Interviewer: What is the target, and where does the binder sit?

Designer: The target is a glycerophosphodiester phosphodiesterase from a Chloroflexota bacterium, possibly just one domain of it. The binder is a nanobody, modelled against a patch of helices, loops and strands that mixes charged side chains with small residues. Every structure and outcome here reflects a computer prediction of the interface, and none is a laboratory measurement.

Interviewer: The target sequence is: MVSFYHPAIRKLREMEPRLQLGILEGARPLDPARMLREAGADVFSPHWGAMDRALVELVHSAGGAVGTWTVDDDTAVAWCKYCKPDSVFTNRPVEVGQALRS

The starting nanobody is: QVKLEESGGGLVQAGGSLRLSCAASGSTDSINAMGWFRQAPGKEREFVADIRLDSGRTYYADSVKGRFTIYRDNYKNTVYLQMNSLKPEDTAVYYCNAFSFSEGARYWGQGTQVTVSS

Modelled complex:
């Protein structure tokens, strides 16, 4: 379960301690690790343009994973290769999956 | 379909050491990271440490850096948490977890109690 509305994710965590939860975010937050912890989420899902290497490392140091969106063009693929998120959301899974593995 | 079995918890005096173990079984090929969280009574679950299986890179919460070491045995799908210089504030149930990024799945063990007496 993922949402841009982080209070809903926090409420779901309070109700379901083991449910797998993610927070979506369009802007680069100052403290992504704190945001992840306050939501009780497992995955931080930034827009790829708001992602950088430091964000990925901060989320990892909080025990979370990074899943970025929406990775559909060559620029986004190149940025993912540099930042090394844990997963991508894409409308082109075959083409993008191959490009990320190359 | 991933099962996690923790062991090694117990009662120890402050300043002592314990080693936790977590063995993963089942469909483990998709697991990207393994590690521990802990939860003390009346407190929120907090991250302790994990290890990324592809790189061997480790991450630690600030509260345990320099005292705890996570490492793994690739042959047994087992990770270990060496806990040294234990403090009463380390008292908690320690939960092993395994994280599959591709499946968007996190798997949890049942937990093992660590109690540090002063």
């Amino acid at each position: 379960m993922v949402s841009f509305y982080h209070p809903a994710i926090r409420k779901l965590r309070e109700m379901e301690p083991r449910l797998q939860l993610g927070i979506l975010e369009g802007a680069r937050p100052l403290d992504p690790a704190r945001m992840l912890r306050e939501a009780g989420a497992d995955v931080f899902s930034p827009h790829w343009g708001a992602m950088d290497r430091a964000l990925v490392e901060l989320v990892h140091s909080a025990g979370g994973a990074v899943g970025t969106w929406t990775v559909d063009d060559d620029t986004a693929v190149a940025w993912c290769k540099y930042c090394k998120p844990d997963s991508v959301f894409t409308n082109r899974p075959v083409e993008v999956g191959q490009a990320l593995r190359s | 379909q991933v099962k996690l079995e923790e062991s090694g918890g117990g009662l120890v005096q402050a300043g002592g050491s314990l080693r936790l173990s977590c063995a993963a079984s089942g469909s483990t090929d998709s697991i990207n990271a393994m590690g521990w969280f802990r939860q003390a009574p009346g407190k929120e679950r907090e991250f302790v440490a994990d290890i990324r299986l592809d790189s061997g890179r480790t991450y630690y919460a600030d509260s345990v850096k320099g005292r705890f070491t996570i490492y793994r045995d690739n042959y047994k799908n087992t990770v270990y948490l060496q806990m040294n210089s234990l403090k009463p504030e380390d008292t908690a149930v320690y939960y092993c977890n395994a994280f599959s990024f591709s499946e968007g799945a996190r798997y949890w063990g049942q937990g093992t109690q660590v109690t540090v007496s002063s």

How do they meet?

Designer: Numbering runs sequentially along each chain, not by an antibody scheme. The nanobody's CDR2 loop faces target Glu57, His60 and Asp86, while CDR3 reaches target Gln20, Asp42 and Ala65. In the nanobody's framework, Phe47 rests on target Ser61, Ala62 and Gly63, and Glu44 forms a salt bridge with target Arg10.

Interviewer: The starting nanobody is the current lead, then. What does the variant Arg52Asn/Arg57Pro/Phe99Leu/Arg106Thr do?

Designer: Binder Arg52 lies against target His60, hydrogen-bonds to it and to the Gly64 backbone, and pairs with Asp86. Binder Arg57 pairs with target Glu57, and binder Phe99 covers target Asp42, Gly64 and Ala65. Binder Arg106 pairs with target Asp42 and hydrogen-bonds to Gln20 and Gly63. Replacing all four is predicted to diminish binding greatly, leaving no reliable pose. Losing three salt bridges may explain it, but no single mutation can be blamed.

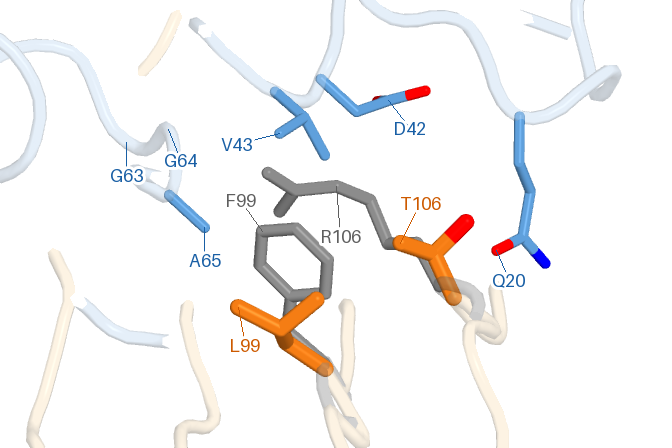
Phe99Leu/Arg106Thr is overlaid on the lead's pose, with old side chains gray, new ones orange, and target residues, including Gln20, Asp42 and Ala65, blue. Dashes in these pictures mark polar contacts in a single prediction; the discussion ignores those that don't recur across predictions.

Interviewer: What about Arg52Gln alone?

Designer: This replaces the arginine spanning target His60, Gly64 and Asp86. The modelled interaction gets much weaker, and the nanobody's placement becomes uncertain. Glutamine can hydrogen-bond, but it is shorter and neutral, so this lead may depend on arginine's reach or charge.

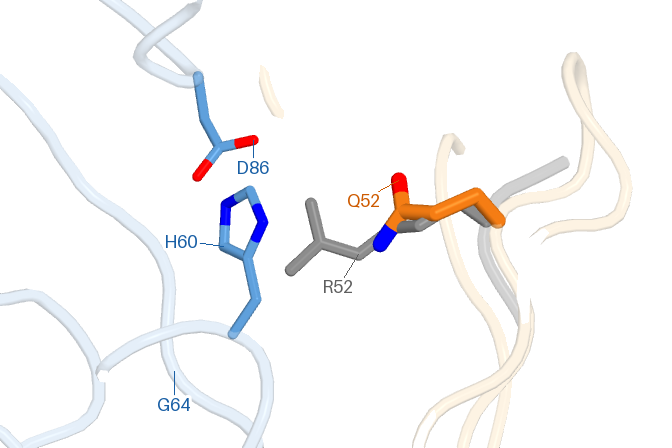
Arg52Gln is overlaid on the lead's pose beside target His60, Gly64 and Asp86.

Interviewer: And Phe99Tyr?

Designer: The phenylalanine ring sits against target Asp42, Gly64 and Ala65. Adding a hydroxyl is predicted to be very harmful. There are no dependable new contacts to inspect, but the extra polar group may lack room or a partner so near the target's backbone.

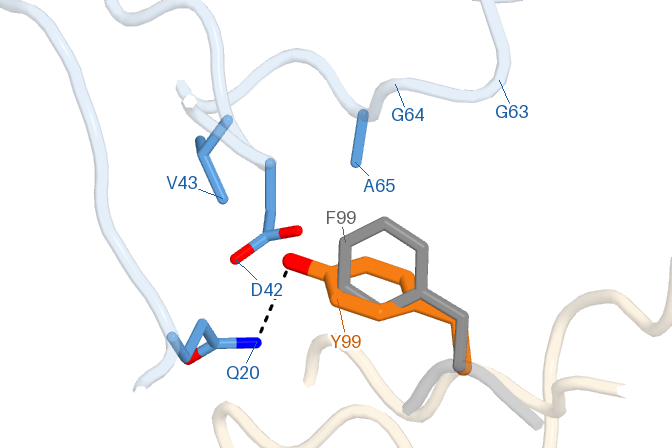
Phe99Tyr is shown with target residues including Asp42, Gly64 and Ala65.

Interviewer: How does Arg52Phe/Phe99Leu/Phe101Met/Arg106Tyr fare?

Designer: The two arginines pair with target Asp86 and Asp42. Both phenylalanines touch target Ala65, and binder Phe101 also leans on target Asp86. Predicted binding drops sharply, with no settled pose. Aromatic rings cannot replace salt bridges, and the original packing may suffer too.

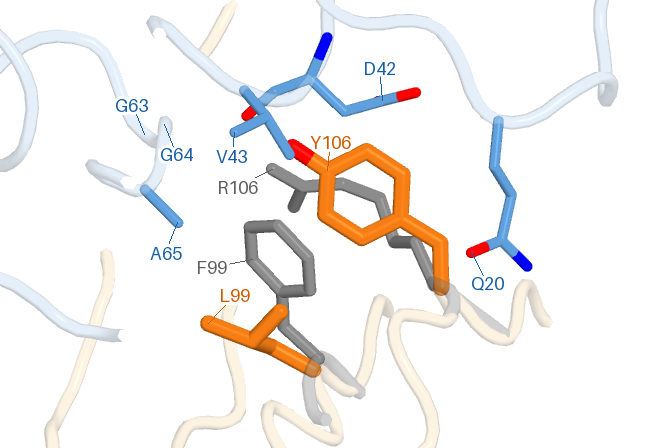
Arg106Tyr/Phe99Leu is superimposed on the lead's pose near target Gln20, Asp42 and Gly64.

Interviewer: What happens with Asp54Ala/Ser100Ala/Gly104Pro/Arg106Phe?

Designer: Binder Asp54 and Ser100 have no lasting target contact, Gly104 grazes target Gln20, and binder Arg106 holds target Asp42. The set is predicted to be very harmful, and no clear arrangement emerges. The lost charge could be responsible, as could proline restricting the CDR3 backbone.

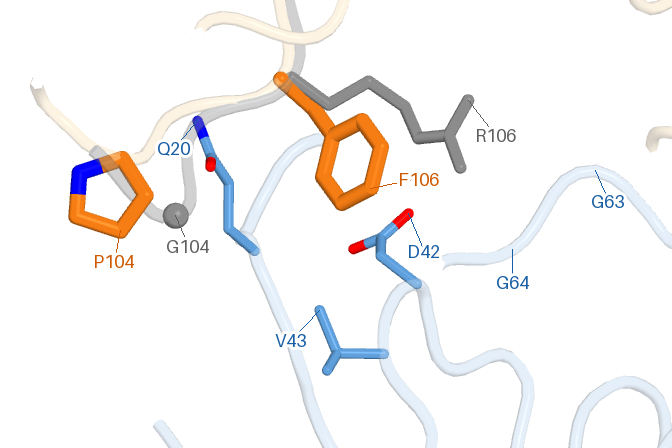
Arg106Phe/Gly104Pro is overlaid on the lead's pose by target Gln20, Asp42 and Val43.

Interviewer: And Arg52Leu/Arg57Lys/Phe101Arg/Arg106Glu?

Designer: The three original arginines pair with target Asp86, Glu57 and Asp42, while the phenylalanine touches target Ala65 and Asp86. The modelled interaction gets far weaker and lacks a trustworthy pose. Glutamate might repel target Asp42, though the result says little about each mutation separately.

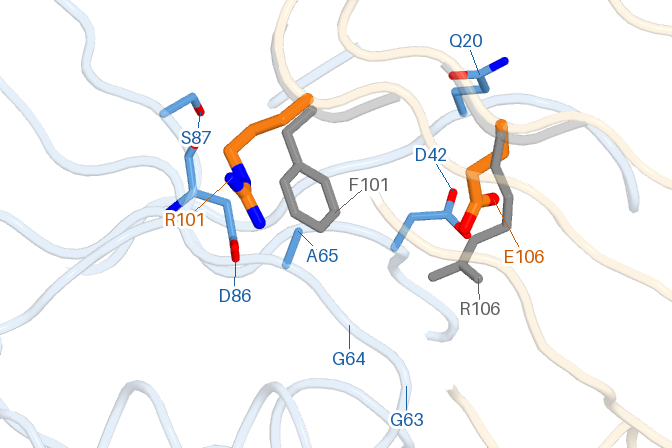
Phe101Arg/Arg106Glu is placed on the lead's pose with target Asp42, Ala65 and Asp86.

Interviewer: What does Arg106Thr do by itself?

Designer: The arginine's backbone bonds to target Gln20, while its side chain reaches target Asp42 and the Gly63 backbone. Threonine is predicted to diminish binding severely. The pose is unresolved, but a short, neutral side chain probably cannot reach those last two partners.

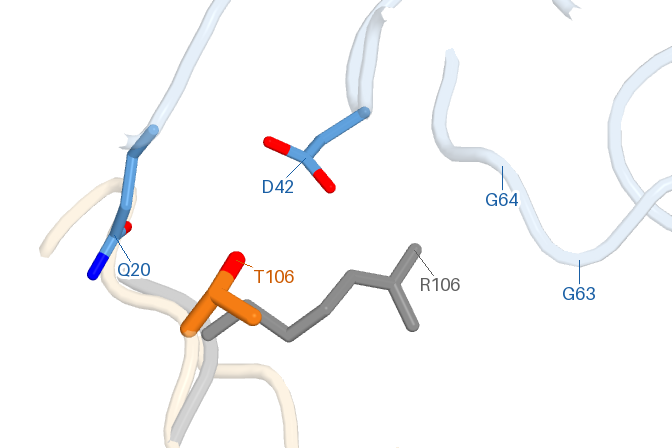
Arg106Thr is overlaid on the lead's pose beside target Gln20, Asp42 and Gly63.

Interviewer: How about Gly104Lys?

Designer: The glycine only brushes target Gln20. Even so, the modelled interaction gets much weaker, with no reliable placement. That faint contact doesn't explain the loss. Perhaps the loop has room only for a small residue here.

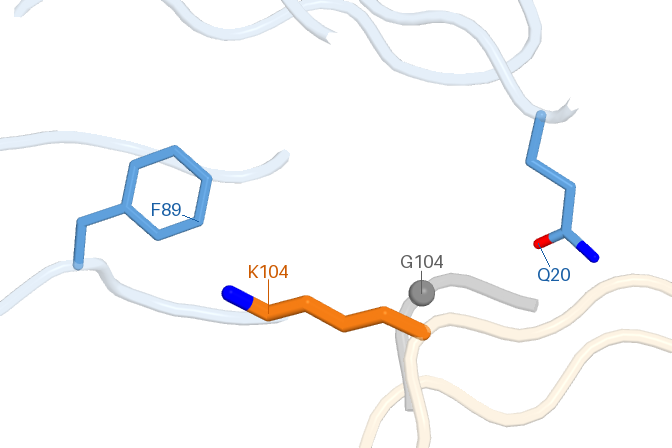
Gly104Lys is superimposed on the lead's pose near target Gln20 and Phe89.

Interviewer: What is the prediction for Arg52Tyr?

Designer: The arginine again starts in contact with target His60, Gly64 and Asp86. Tyrosine is predicted to be very harmful, and the complex is left poorly defined. A ring could in principle stack on histidine, but that apparently doesn't compensate for losing arginine in this lead.

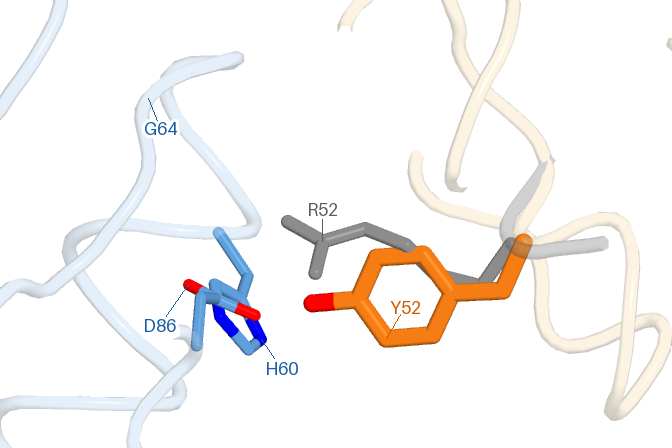
Arg52Tyr is placed on the lead's pose with target His60, Gly64 and Asp86.

Interviewer: And Arg52Pro?

Designer: It removes the same hydrogen bonds and the salt bridge to target Asp86. Predicted binding falls steeply, without a credible pose. Proline can supply none of those bonds and may also distort CDR2. The starting nanobody remains the current lead.

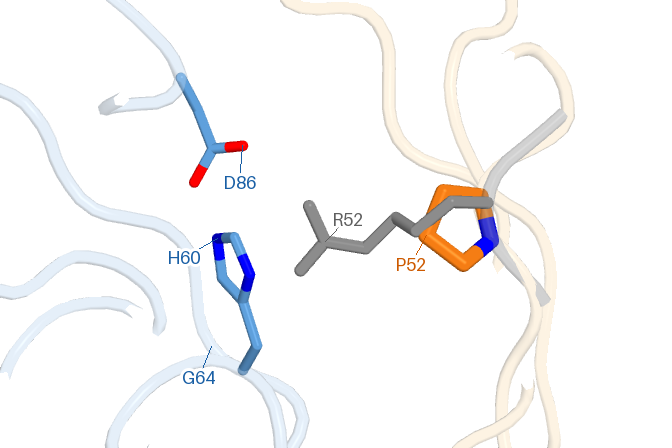
Arg52Pro is overlaid on the lead's pose by target His60, Gly64 and Asp86.

Interviewer: What comes of Asp50Arg/Arg57Val/Tyr59His/Phe99Val?

Designer: Binder Asp50 just grazes target Gly63. Binder Arg57 and Tyr59 both bond to target Glu57, the tyrosine also resting on target His60 and Ser61. The phenylalanine covers target Asp42, Gly64 and Ala65. The variant is predicted to diminish binding.

The pose shifts. The new Arg50 lies against target Gly63 and bonds to the backbone there and at Gly64. But binder Val57 has no steady contact, His59 keeps only target His60, and binder Val99 merely skims target Gln20. Binder Arg52 also leaves target His60, while binder Arg106 comes near target Arg13, Pro17 and Arg18. The losses seem to outweigh the new bonds.

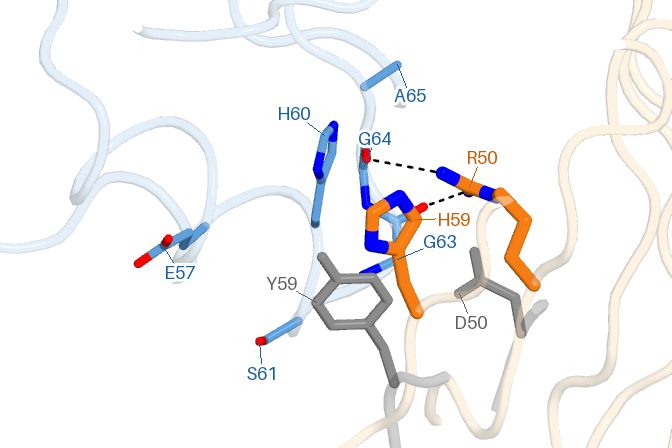
Tyr59His/Asp50Arg is shown with target residues including Glu57, His60, Gly63 and Gly64.

Interviewer: What about Asp50Met?

Designer: That aspartate makes only glancing contact with target Gly63. Methionine is predicted to boost binding greatly, and this variant becomes the current lead. Met50 nestles against target His60 and Gly63, although binder Tyr59 loses its hydrogen bond to target Glu57. A flexible, nonpolar side chain probably fills this space better and avoids the cost of burying a charge.

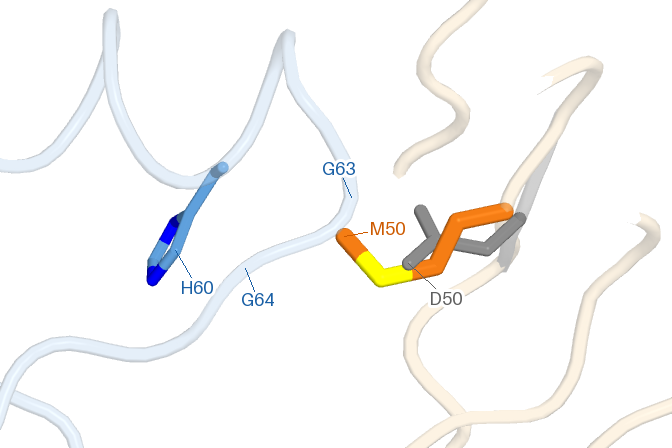
Asp50Met is shown beside target His60, Gly63 and Gly64.

Interviewer: On that lead, what does Thr28Ile/Arg57Lys/Gly104Ala/Ala105Ile do?

Designer: Binder Thr28, in CDR1, has no steady contact, and Arg57 pairs with target Glu57. Binder Gly104 and Ala105 both now make backbone hydrogen bonds to target Gln20. The modelled interaction gets stronger, so all four mutations join Met50 in the current lead.

Ile28 still has no steady contact, and Lys57 keeps the salt bridge. The backbone bonds give way to binder Ile105 resting on target Gln20 and binder Ala104 brushing target Gln20 and Val43. Binder Tyr59 regains its bond to target Glu57. That bond or the new packing may help, but the credit can't be divided.

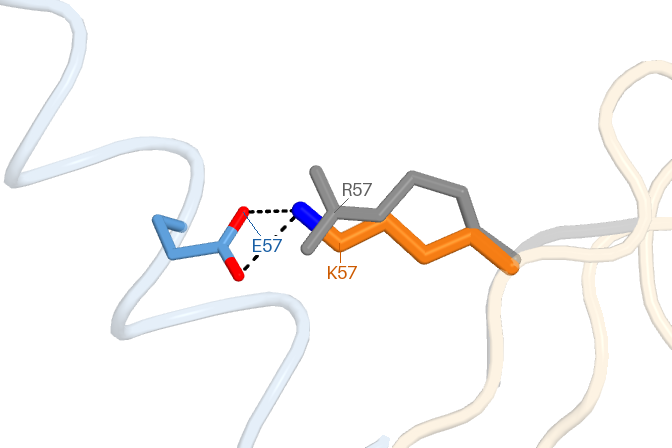
Arg57Lys is shown with target Glu57.

Interviewer: How does Tyr59His/Phe99His/Ile105Pro/Arg106Glu compare?

Designer: The tyrosine engages target Glu57, His60 and Ser61, the phenylalanine and arginine both meet target Asp42, and the isoleucine touches target Gln20. The combination is predicted to be very harmful, leaving no dependable pose. Reduced nonpolar packing, a constrained loop and charge repulsion could all contribute.

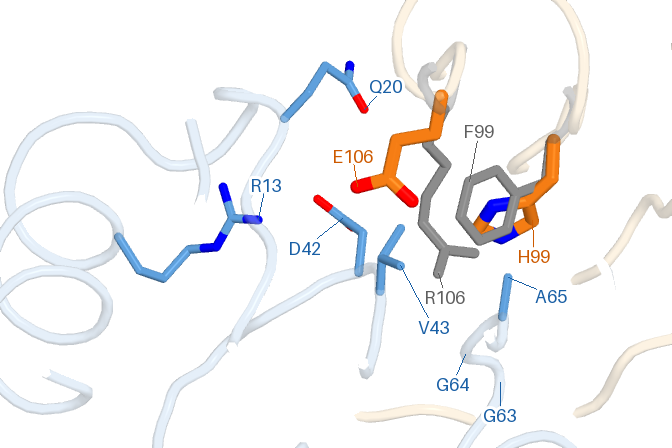
Phe99His/Arg106Glu is superimposed on the lead's pose near target Gln20, Asp42 and Ala65.

Interviewer: And Arg106Val?

Designer: The arginine still links target Gln20, Asp42 and Gly63. With valine, the modelled interaction gets far weaker and the placement is uncertain. As with threonine, the likely problem is a short side chain without positive charge.

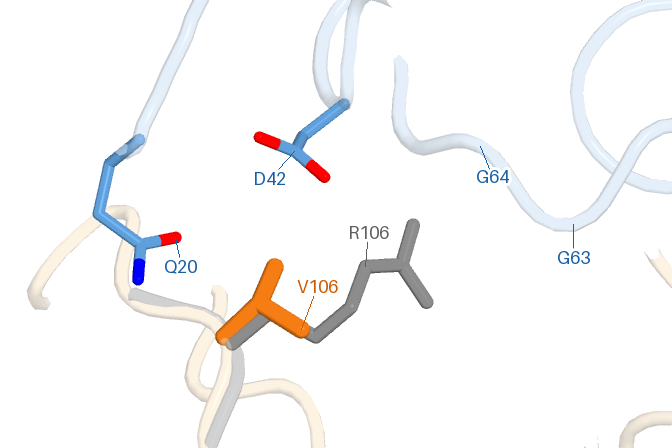
Arg106Val is overlaid on the lead's pose beside target Gln20, Asp42 and Gly63.

Interviewer: What does Arg52Leu do alone?

Designer: In the current lead, the arginine hydrogen-bonds to target His60 and pairs with target Asp86. Leucine is predicted to be helpful, and the mutation is kept. It only grazes target His60, so its contacts don't explain the gain.

Context may matter, since every earlier replacement here came from a lead with Asp50. Perhaps the arginine offset that charge, and became dispensable once binder Met50 took over the packing on target His60. Leucine has no single-mutation comparison in the starting nanobody, so this remains an inference.

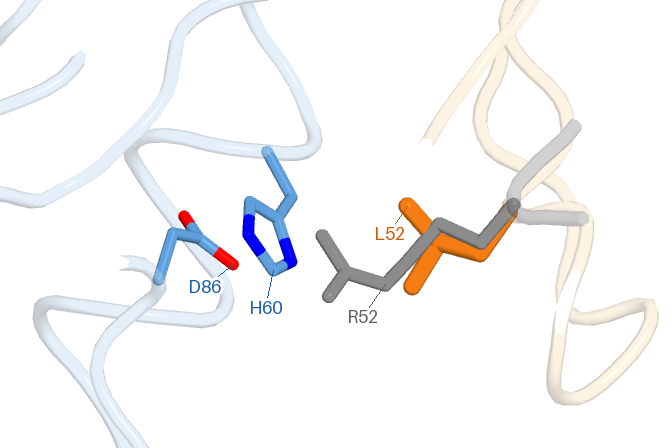
Arg52Leu is shown with target His60 and Asp86.

Interviewer: Which design is best overall?

Designer: The one carrying Thr28Ile/Asp50Met/Arg52Leu/Arg57Lys/Gly104Ala/Ala105Ile. Its interface is confidently modelled, and its predicted binding is far stronger than the starting nanobody's. Its sequence is: QVKLEESGGGLVQAGGSLRLSCAASGSIDSINAMGWFRQAPGKEREFVAMILLDSGKTYYADSVKGRFTIYRDNYKNTVYLQMNSLKPEDTAVYYCNAFSFSEAIRYWGQGTQVTVSS

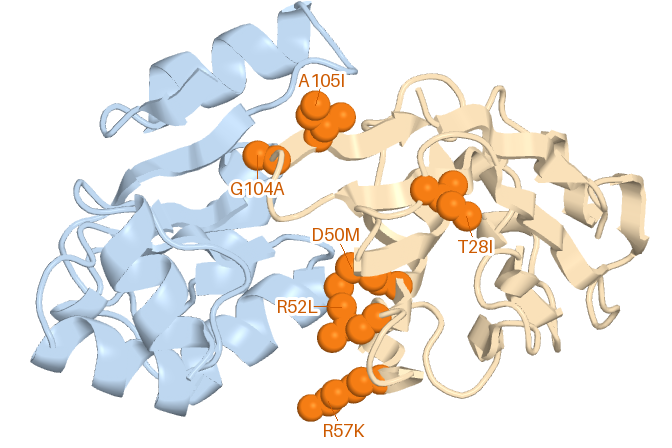
The whole final complex shows the target in pale blue and the binder in pale orange, with side chains that differ from the start as orange spheres.

Interviewer: So what does this target want from a binder?

Designer: The predictions favor nonpolar packing along target His60 to Ala65, supplied by binder Phe47, Met50, Phe99 and Phe101, with methionine at 50 the clearest single gain. Binder Tyr59 adds a ring that also hydrogen-bonds to target Glu57 and His60.

They also favor matched charges: binder Arg106 for target Asp42, lysine or arginine at binder 57 for target Glu57, and binder Glu44 for target Arg10. Binder Trp108 and Gly109 meet target Arg18, though no variant probes these framework contacts.

Binder position 52 seems to depend on its neighbors, with arginine preferred alongside Asp50 and leucine in the later, Met50-bearing design. The predictions argue against shortening binder Arg106, adding a hydroxyl to Phe99, or putting lysine at 104, where glycine or alanine fits.